# Antibody swaps against a bacterial HPt domain-containing protein

Target, a bacterial HPt domain-containing protein: MNELKYDIKKIVEFLGGGIDETIIASLIGIFVSSVNDEFPAFAEAVAADDRSAIHKIGHKLKGSSANLGFEYFRKLCEDLEQHARNDLDFDYKAAFEQLGTEKQSIEEWFDSVKADYGL

Starting Fv, with heavy (H:) and light (L:) chains each numbered sequentially: VH: QVQLQQSGAELVKPGASVKLSCTPSGFSLRYLLIQWVKQRPEQGLEWIGRILSASDYKKYDPKFQGKATITADTSSNTAYLQLSSLTSEDTAVYYCASGNAFDGFFIAFAYWGQGTTVTVSS VL: DIEMTQSPSSLGVSVGEKVTMSCKSSQNLLYSGNGINFLAWYQQKPGQSPKLLIYWASNRYSGVPDRFTGTGSGTDFTLTISSVKAEDLAVYYCQQSYDVPFTFGAGTKLELK

A model of the two together, with the target as the first chain:
Amino acid sequence: MNELKYDIKKIVEFLGGGIDETIIASLIGIFVSSVNDEFPAFAEAVAADDRSAIHKIGHKLKGSSANLGFEYFRKLCEDLEQHARNDLDFDYKAAFEQLGTEKQSIEEWFDSVKADYGL
Amino acid sequence: QVQLQQSGAELVKPGASVKLSCTPSGFSLRYLLIQWVKQRPEQGLEWIGRILSASDYKKYDPKFQGKATITADTSSNTAYLQLSSLTSEDTAVYYCASGNAFDGFFIAFAYWGQGTTVTVSS
Amino acid sequence: DIEMTQSPSSLGVSVGEKVTMSCKSSQNLLYSGNGINFLAWYQQKPGQSPKLLIYWASNRYSGVPDRFTGTGSGTDFTLTISSVKAEDLAVYYCQQSYDVPFTFGAGTKLELK
């Protein structure tokens, strides 16, 4: 059987430091809400090839994803951010499509587990 | 850098209650794990508890349960510390502090308010 | 609760000297899951709020000068100031974030002569 892509207990076991499952679940909920709030502006920035906006939004979402173990999401944000920061030619649309797929994967996983935490 | 703005000094009588406020300047409270810390010269720094306002998550040091009530109001972007049944032991400076959920340092107190002095007159 | 013991309680130094202060915890702060020591150092200057210097025992927070170094692991930690400046007059606190309630040491007061 395939392992779960994400696991709150494993995130907590890795992080330690006065962190518990309730904190992590709550922060994932905040993360999902934040991504949903930012995604329309991010899509517009990519469609317009607005390097300044891509850099700014990518940086923000990279930071918020790093703390929650969403490493692939973080890496995609980093790729978008760094290429835009340096004004480099890059397939921003393809990278953003991959980011959208990963966003949906995280949301579907979280929807499947959030009830366990009263969410 | 996030700035945490705290309410002004309080002079209160024993047995009263006081409510202290902490407002992030230009930043949403929903992304902050707000911590409250008490400081007396003889007692050093004591952690009171924390709140994650977006989820109503709270945790207290057992020593402060019944003394302290931590709340937050997302509409005013403000966290609160209420202290009840005040005694001379409650005379202290009270800080709010936070790590930013997006900086990966939930457990480090990277941002500190300026502190609120509470004086309980005997 | 995890007890944090700092020494010395105060320390008099001259500008340019190297200083070292100790922080000891009653429990191991090294988390086996990720290899992180959940120990932070704060500086508090007179009349000011605390300021984060070091997190995870050895990582300088953004904007903290290179003269501040955190070392140690497990239960024994050290803050070193390689060449003290007049502006370093403060009380230095260690704090564990391994488990709640979070606890602080009593502080080391650095006094310039």

All structures and binding effects were predicted from modelled interfaces, not measured.

## Step 1. L:Tyr31Phe

What L:Tyr31Phe produced was weaker predicted binding. In CDR-L1, tyrosine had hydrogen-bonded to the backbone of target Glu13 and lain along Glu13 through Gly16. Phenylalanine touched only Glu13 and Gly16 and made no such bond, suggesting that the hydroxyl anchored the ring. The starting Fv remained the working design.

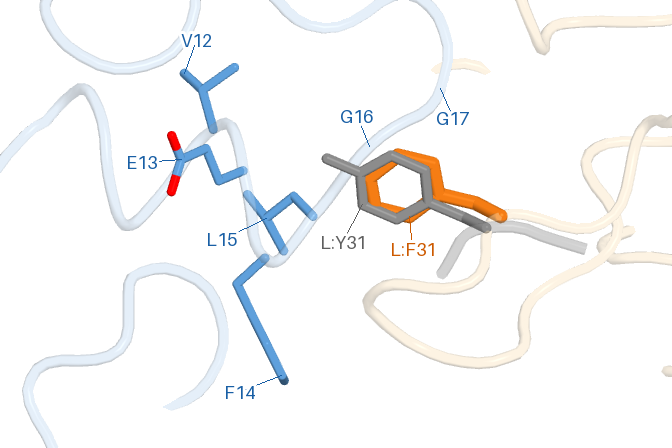
L:Tyr31Phe beside target Val12 through Gly17, with the old side chain gray, the new one orange and the target blue. Dashes in these pictures mark polar contacts in a single prediction; a bond that most other predictions lack is treated as absent in the text.

## Step 2. H:Ala101Gly and H:Phe102Val

Note re H:Ala101Gly with H:Phe102Val: weakened predicted affinity. In CDR-H3, glycine gained a backbone hydrogen bond to target Asn67, but valine only grazed Gly63 where phenylalanine had rested on Ser64. The bond from H:Ser55 to target Ser26 also disappeared. Lost bulk may have loosened the fit, though neither swap was isolated. Both were dropped.

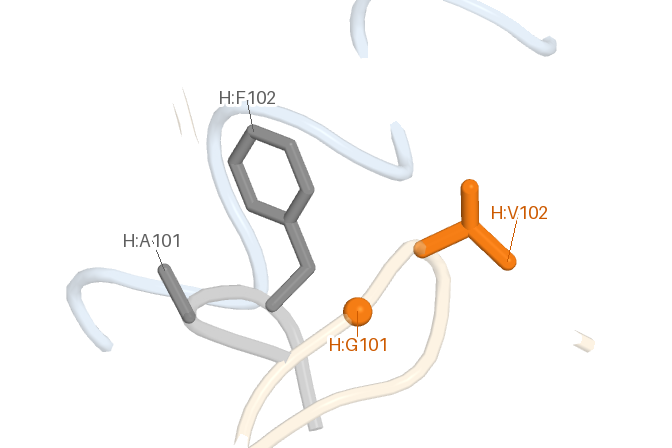
H:Ala101Gly and H:Phe102Val, with the old binder laid onto the new pose.

## Step 3. H:Ile107Leu and L:Tyr98Arg

In this model, H:Ile107Leu with L:Tyr98Arg appeared to leave the antibody better at binding. In CDR-H3, leucine extended isoleucine's contact with target Ile19 to Gly17 and Gly18. In CDR-L3, arginine kept the backbone-to-backbone hydrogen bond with target Gly18, which also gained a bond from L:Ser97 and contact with L:Phe102. Glycines allow close approach, so a snugger fit around this loop may explain the joint gain. Both swaps entered the working design.

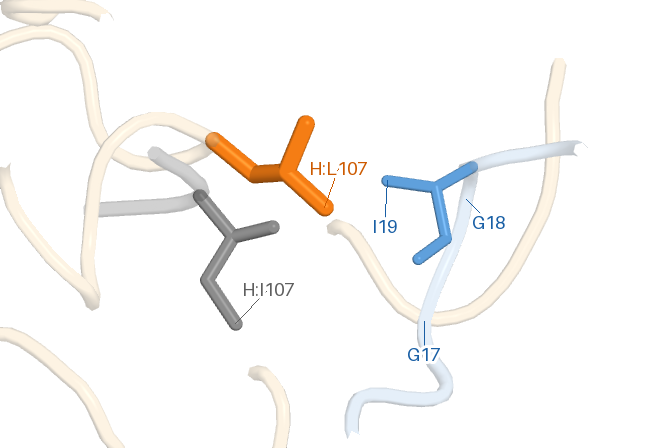
H:Ile107Leu beside target Gly17, Gly18 and Ile19.

## Step 4. H:Phe106Leu

Adding H:Phe106Leu was predicted to make binding weaker. The CDR-H3 phenylalanine had spanned target Ile19 and Leu27, whereas leucine reached only Ile19. It was probably too small to cover this hydrophobic patch, and was not kept.

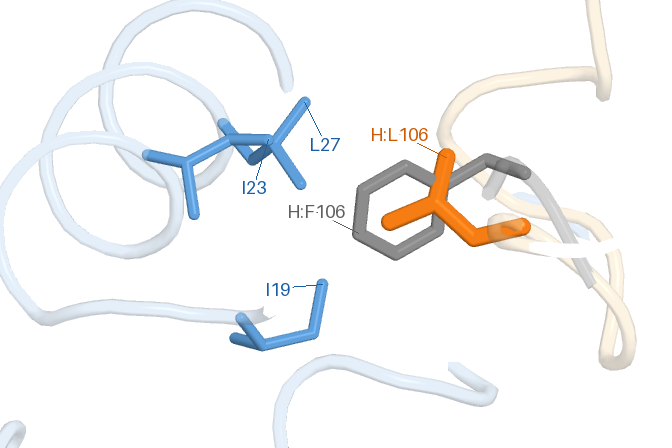
H:Phe106Leu beside target Ile19, Ile23 and Leu27.

## Step 5. H:Phe106Tyr

What H:Phe106Tyr produced in the model was weaker binding. The ring left target Ile19 and Leu27 and lay against Asn67. The added hydroxyl plausibly suited the nonpolar patch poorly, since burying it costs hydrogen bonds to water. Phenylalanine stayed.

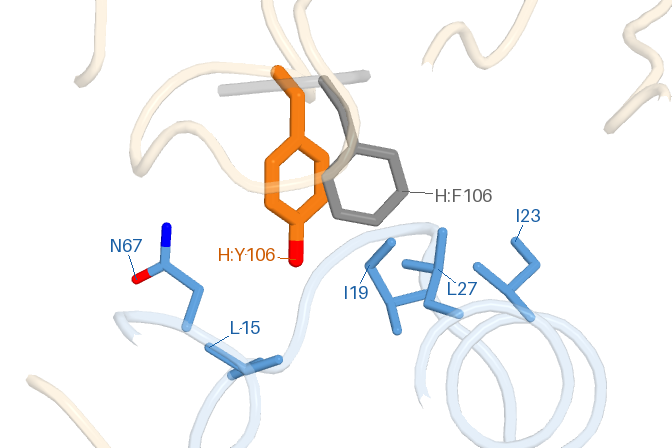
H:Phe106Tyr among target Leu15, Ile19, Ile23, Leu27 and Asn67.

## Step 6. H:Arg30Asn

Note re H:Arg30Asn: lowered computed affinity. The CDR-H1 arginine had hydrogen-bonded to target Ser33, while asparagine merely brushed Ile30. The shorter, neutral side chain apparently could not reach that polar partner, and the swap was dropped.

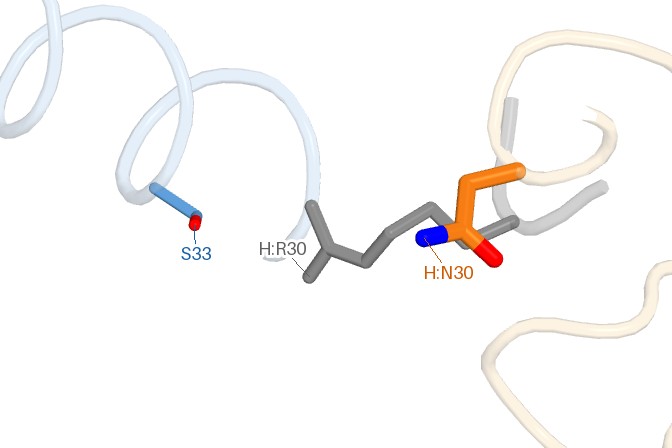
H:Arg30Asn near target Ser33.

## Step 7. L:Tyr31Ile

In this model, L:Tyr31Ile appeared to leave the antibody worse at binding. Isoleucine lost the bond to the target Glu13 backbone and only skimmed Glu13, Leu15 and Gly16. Heavy-chain contacts also shifted, with gains and losses. As with phenylalanine, the lack of a side-chain donor was a likely cause. Tyrosine was retained.

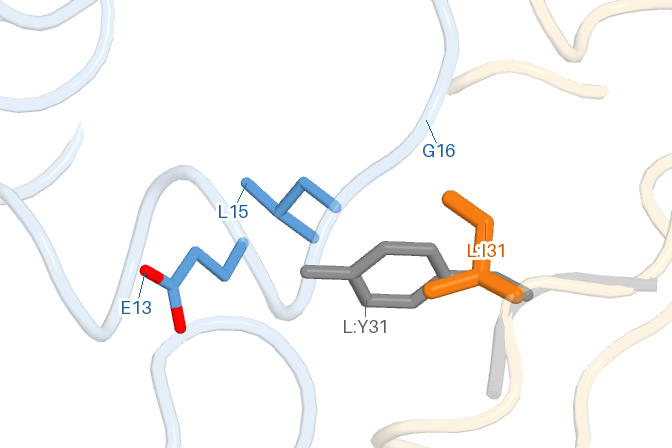
L:Tyr31Ile near target Glu13, Leu15 and Gly16, with the old binder laid onto the new pose.

## Step 8. H:Gly104Pro

Adding H:Gly104Pro was predicted to make binding tighter. Both residues made only glancing contact with target Asn67, so the contacts did not explain the gain. Proline restricts the backbone and may have steadied CDR-H3. It joined the working design.

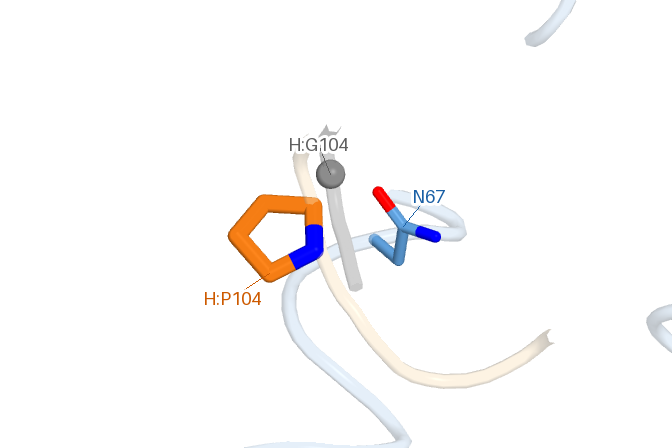
H:Gly104Pro near target Asn67.

## Step 9. L:Asn34Val

What L:Asn34Val produced was far weaker predicted binding. The CDR-L1 asparagine had hydrogen-bonded to the backbone of target Phe14 and Leu15, which valine's side chain cannot do. The variant could not be placed reliably on the target, so its contacts were unknown and this explanation remained tentative. Asparagine stayed.

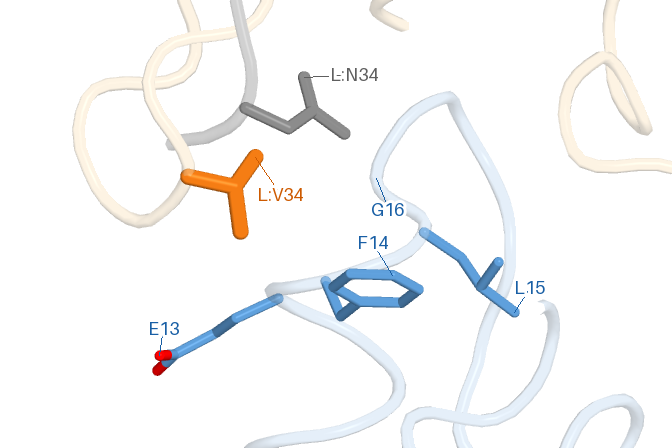
L:Asn34Val with target Glu13 through Gly16.

## Step 10. L:Tyr31Asn and L:Gly33Lys

Note re L:Tyr31Asn with L:Gly33Lys: left predicted affinity about as it was. Asparagine replaced tyrosine's packing and its bond to target Glu13 with hydrogen bonds to the Phe14 and Leu15 backbone. Lysine leaned on target Phe14, where glycine had made no lasting contact. Either swap could have offset the lost ring. Neither was carried forward.

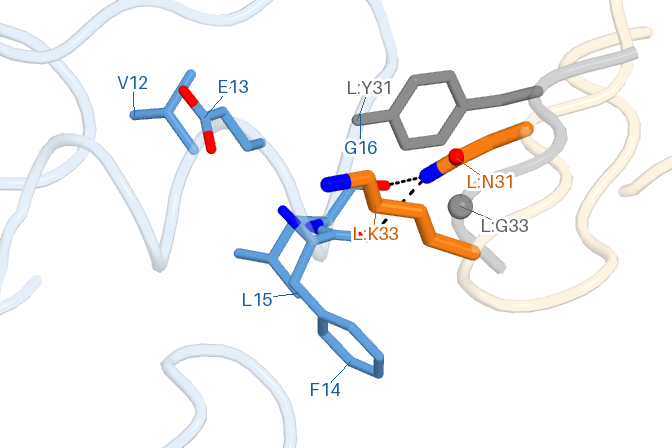
L:Tyr31Asn and L:Gly33Lys beside target Val12 through Gly16.

## Step 11. H:Phe102Gln and H:Phe106Ile

In this model, H:Phe102Gln with H:Phe106Ile appeared to leave a poorer binder. H:Phe102 had covered target Ile30, Phe31 and Ser64, and H:Phe106 had met Ile19, Leu27 and Asn67. Glutamine scarcely reached Asn67, and isoleucine held no stable contact. H:Phe105 picked up target Leu15, Ile24 and Leu27, apparently without making up for the lost rings. The pair was dropped.

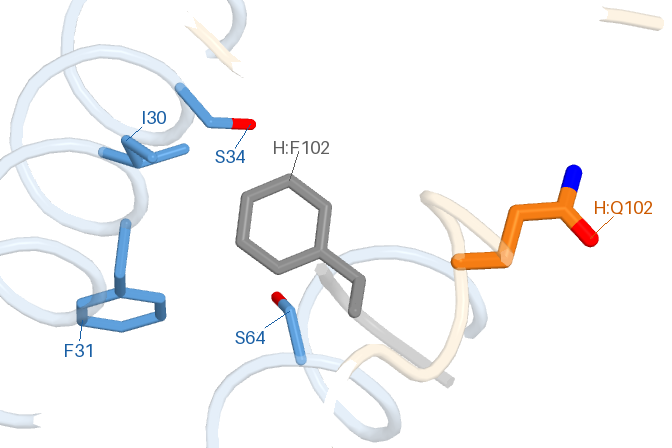
H:Phe102Gln near target Ile30, Phe31, Ser34 and Ser64.

## Step 12. H:Tyr57Trp

Adding H:Tyr57Trp was predicted to make binding much weaker. The CDR-H2 tyrosine had hydrogen-bonded to target Asp20 and nestled against Asp20, Thr22 and Ile23. Tryptophan kept only Ile23, perhaps because its larger ring fitted poorly and lacked the hydroxyl. Tyrosine stayed.

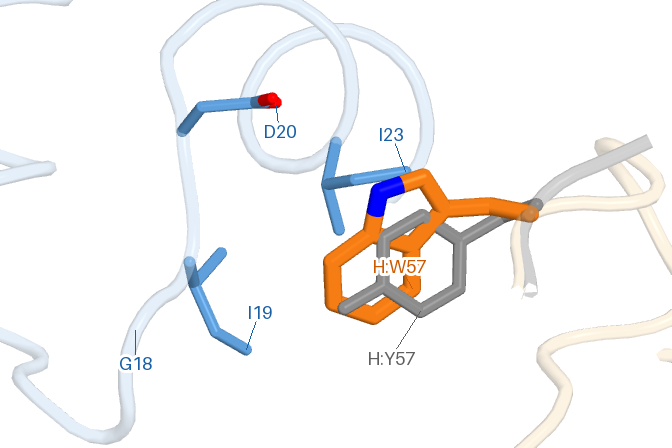
H:Tyr57Trp near target Gly18, Ile19, Asp20 and Ile23, with the old binder laid onto the new pose.

## Step 13. H:Ala101Ser and H:Leu107Pro

What H:Ala101Ser and H:Leu107Pro produced together was weaker modelled binding. Alanine had lightly touched target Leu27 and Asn67, and leucine had covered Gly17 through Ile19. Neither replacement engaged the target steadily. H:Pro104 and H:Phe105 gained contacts while H:Phe102 left target Ile30 and Phe31, suggesting a rearranged CDR-H3. Neither swap was kept.

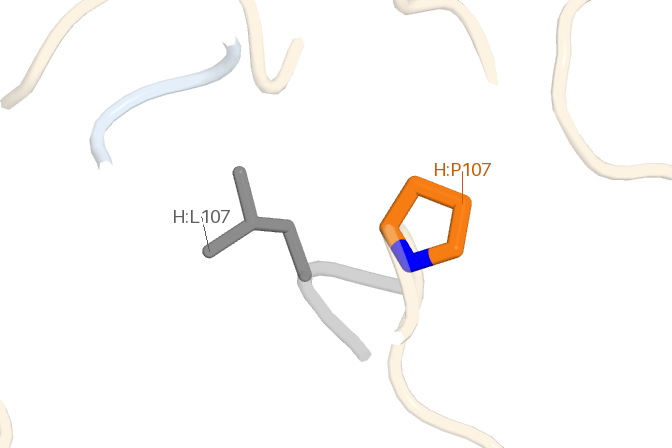
H:Leu107Pro, with the old binder laid onto the new pose.

## Step 14. H:Ser55Thr

Note re H:Ser55Thr: left computed affinity essentially unchanged. In CDR-H2, threonine preserved serine's hydrogen bond to target Ser26 and added packing against Ser26 and Leu119. The shared hydroxyl seemed to matter more than the extra methyl. The working design kept serine.

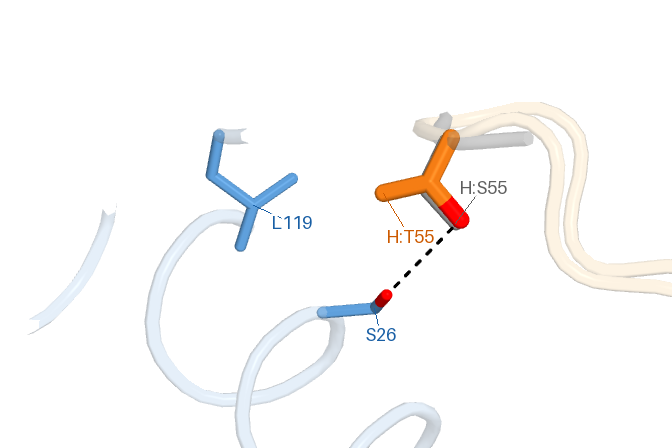
H:Ser55Thr beside target Ser26 and Leu119.

## Step 15. H:Ala101Ile

In this model, H:Ala101Ile appeared to leave the antibody better at binding. Where alanine had hardly reached the target, isoleucine packed against Leu27 and Ile30 and made a backbone hydrogen bond to Asn67. H:Phe102 gave up target Ile30, and H:Phe106 gave up Ile19. Hydrophobic filling was the likelier benefit, since glycine had also bonded to Asn67 in the unfavorable pair of step 2. The swap was kept.

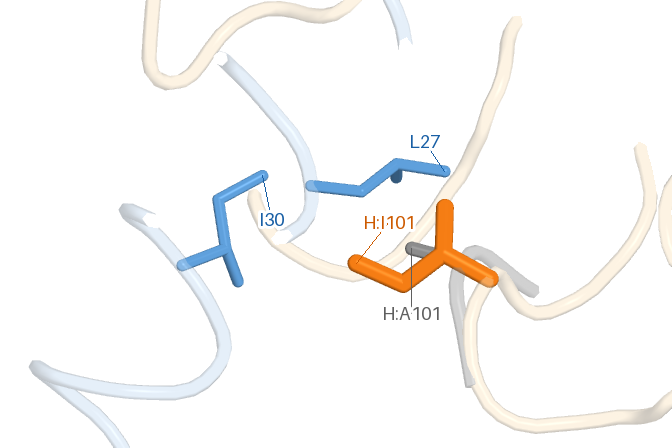
H:Ala101Ile beside target Leu27 and Ile30.

## The final design

The best design carried H:Ala101Ile, H:Gly104Pro, H:Ile107Leu and L:Tyr98Arg. It was predicted to bind far better than the start, with moderate confidence in the modelled interface.

Final sequence: VH: QVQLQQSGAELVKPGASVKLSCTPSGFSLRYLLIQWVKQRPEQGLEWIGRILSASDYKKYDPKFQGKATITADTSSNTAYLQLSSLTSEDTAVYYCASGNIFDPFFLAFAYWGQGTTVTVSS VL: DIEMTQSPSSLGVSVGEKVTMSCKSSQNLLYSGNGINFLAWYQQKPGQSPKLLIYWASNRYSGVPDRFTGTGSGTDFTLTISSVKAEDLAVYYCQQSRDVPFTFGAGTKLELK

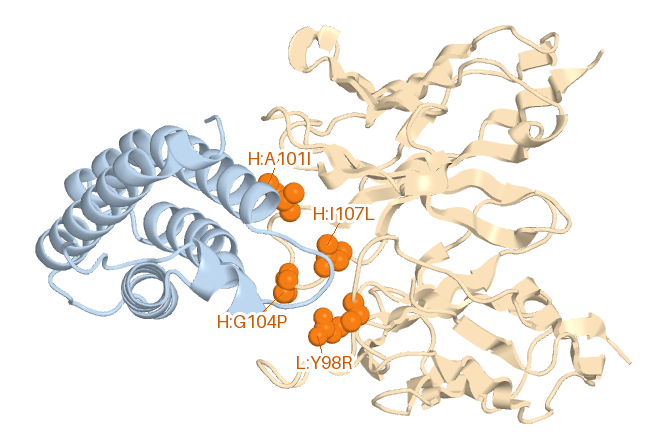
The whole final complex, with the target pale blue, the binder pale orange and the changed side chains as orange spheres.

## What this target wants from a binder

Against the target's hydrophobic helix face at Leu27, Ile30 and Phe31, the predictions favored substantial nonpolar side chains: H:Ile101, H:Phe106 and H:Phe102, the last changed only in pairs. At position H:106, both leucine and tyrosine fell short.

Along target Glu13 through Ile19, they favored hydrogen bonds to the backbone from L:Tyr31 and L:Asn34, and close packing from H:Leu107, whose benefit was never separated from that of L:Arg98. Elsewhere they favored H:Tyr57 near target Thr22 and Ile23, a small hydroxyl side chain at H:55 for Ser26, and the long, positive H:Arg30, which in the final model bonded to Ser33 and formed a salt bridge with Asp37.

The predictions argued against making the CDR-L1 donors nonpolar, enlarging H:Tyr57 to tryptophan, or removing the rings of H:Phe102 and H:Phe106. Proline depended on its site: it was favored at H:104, which had little contact to lose, but belonged to a disfavored pair at H:107.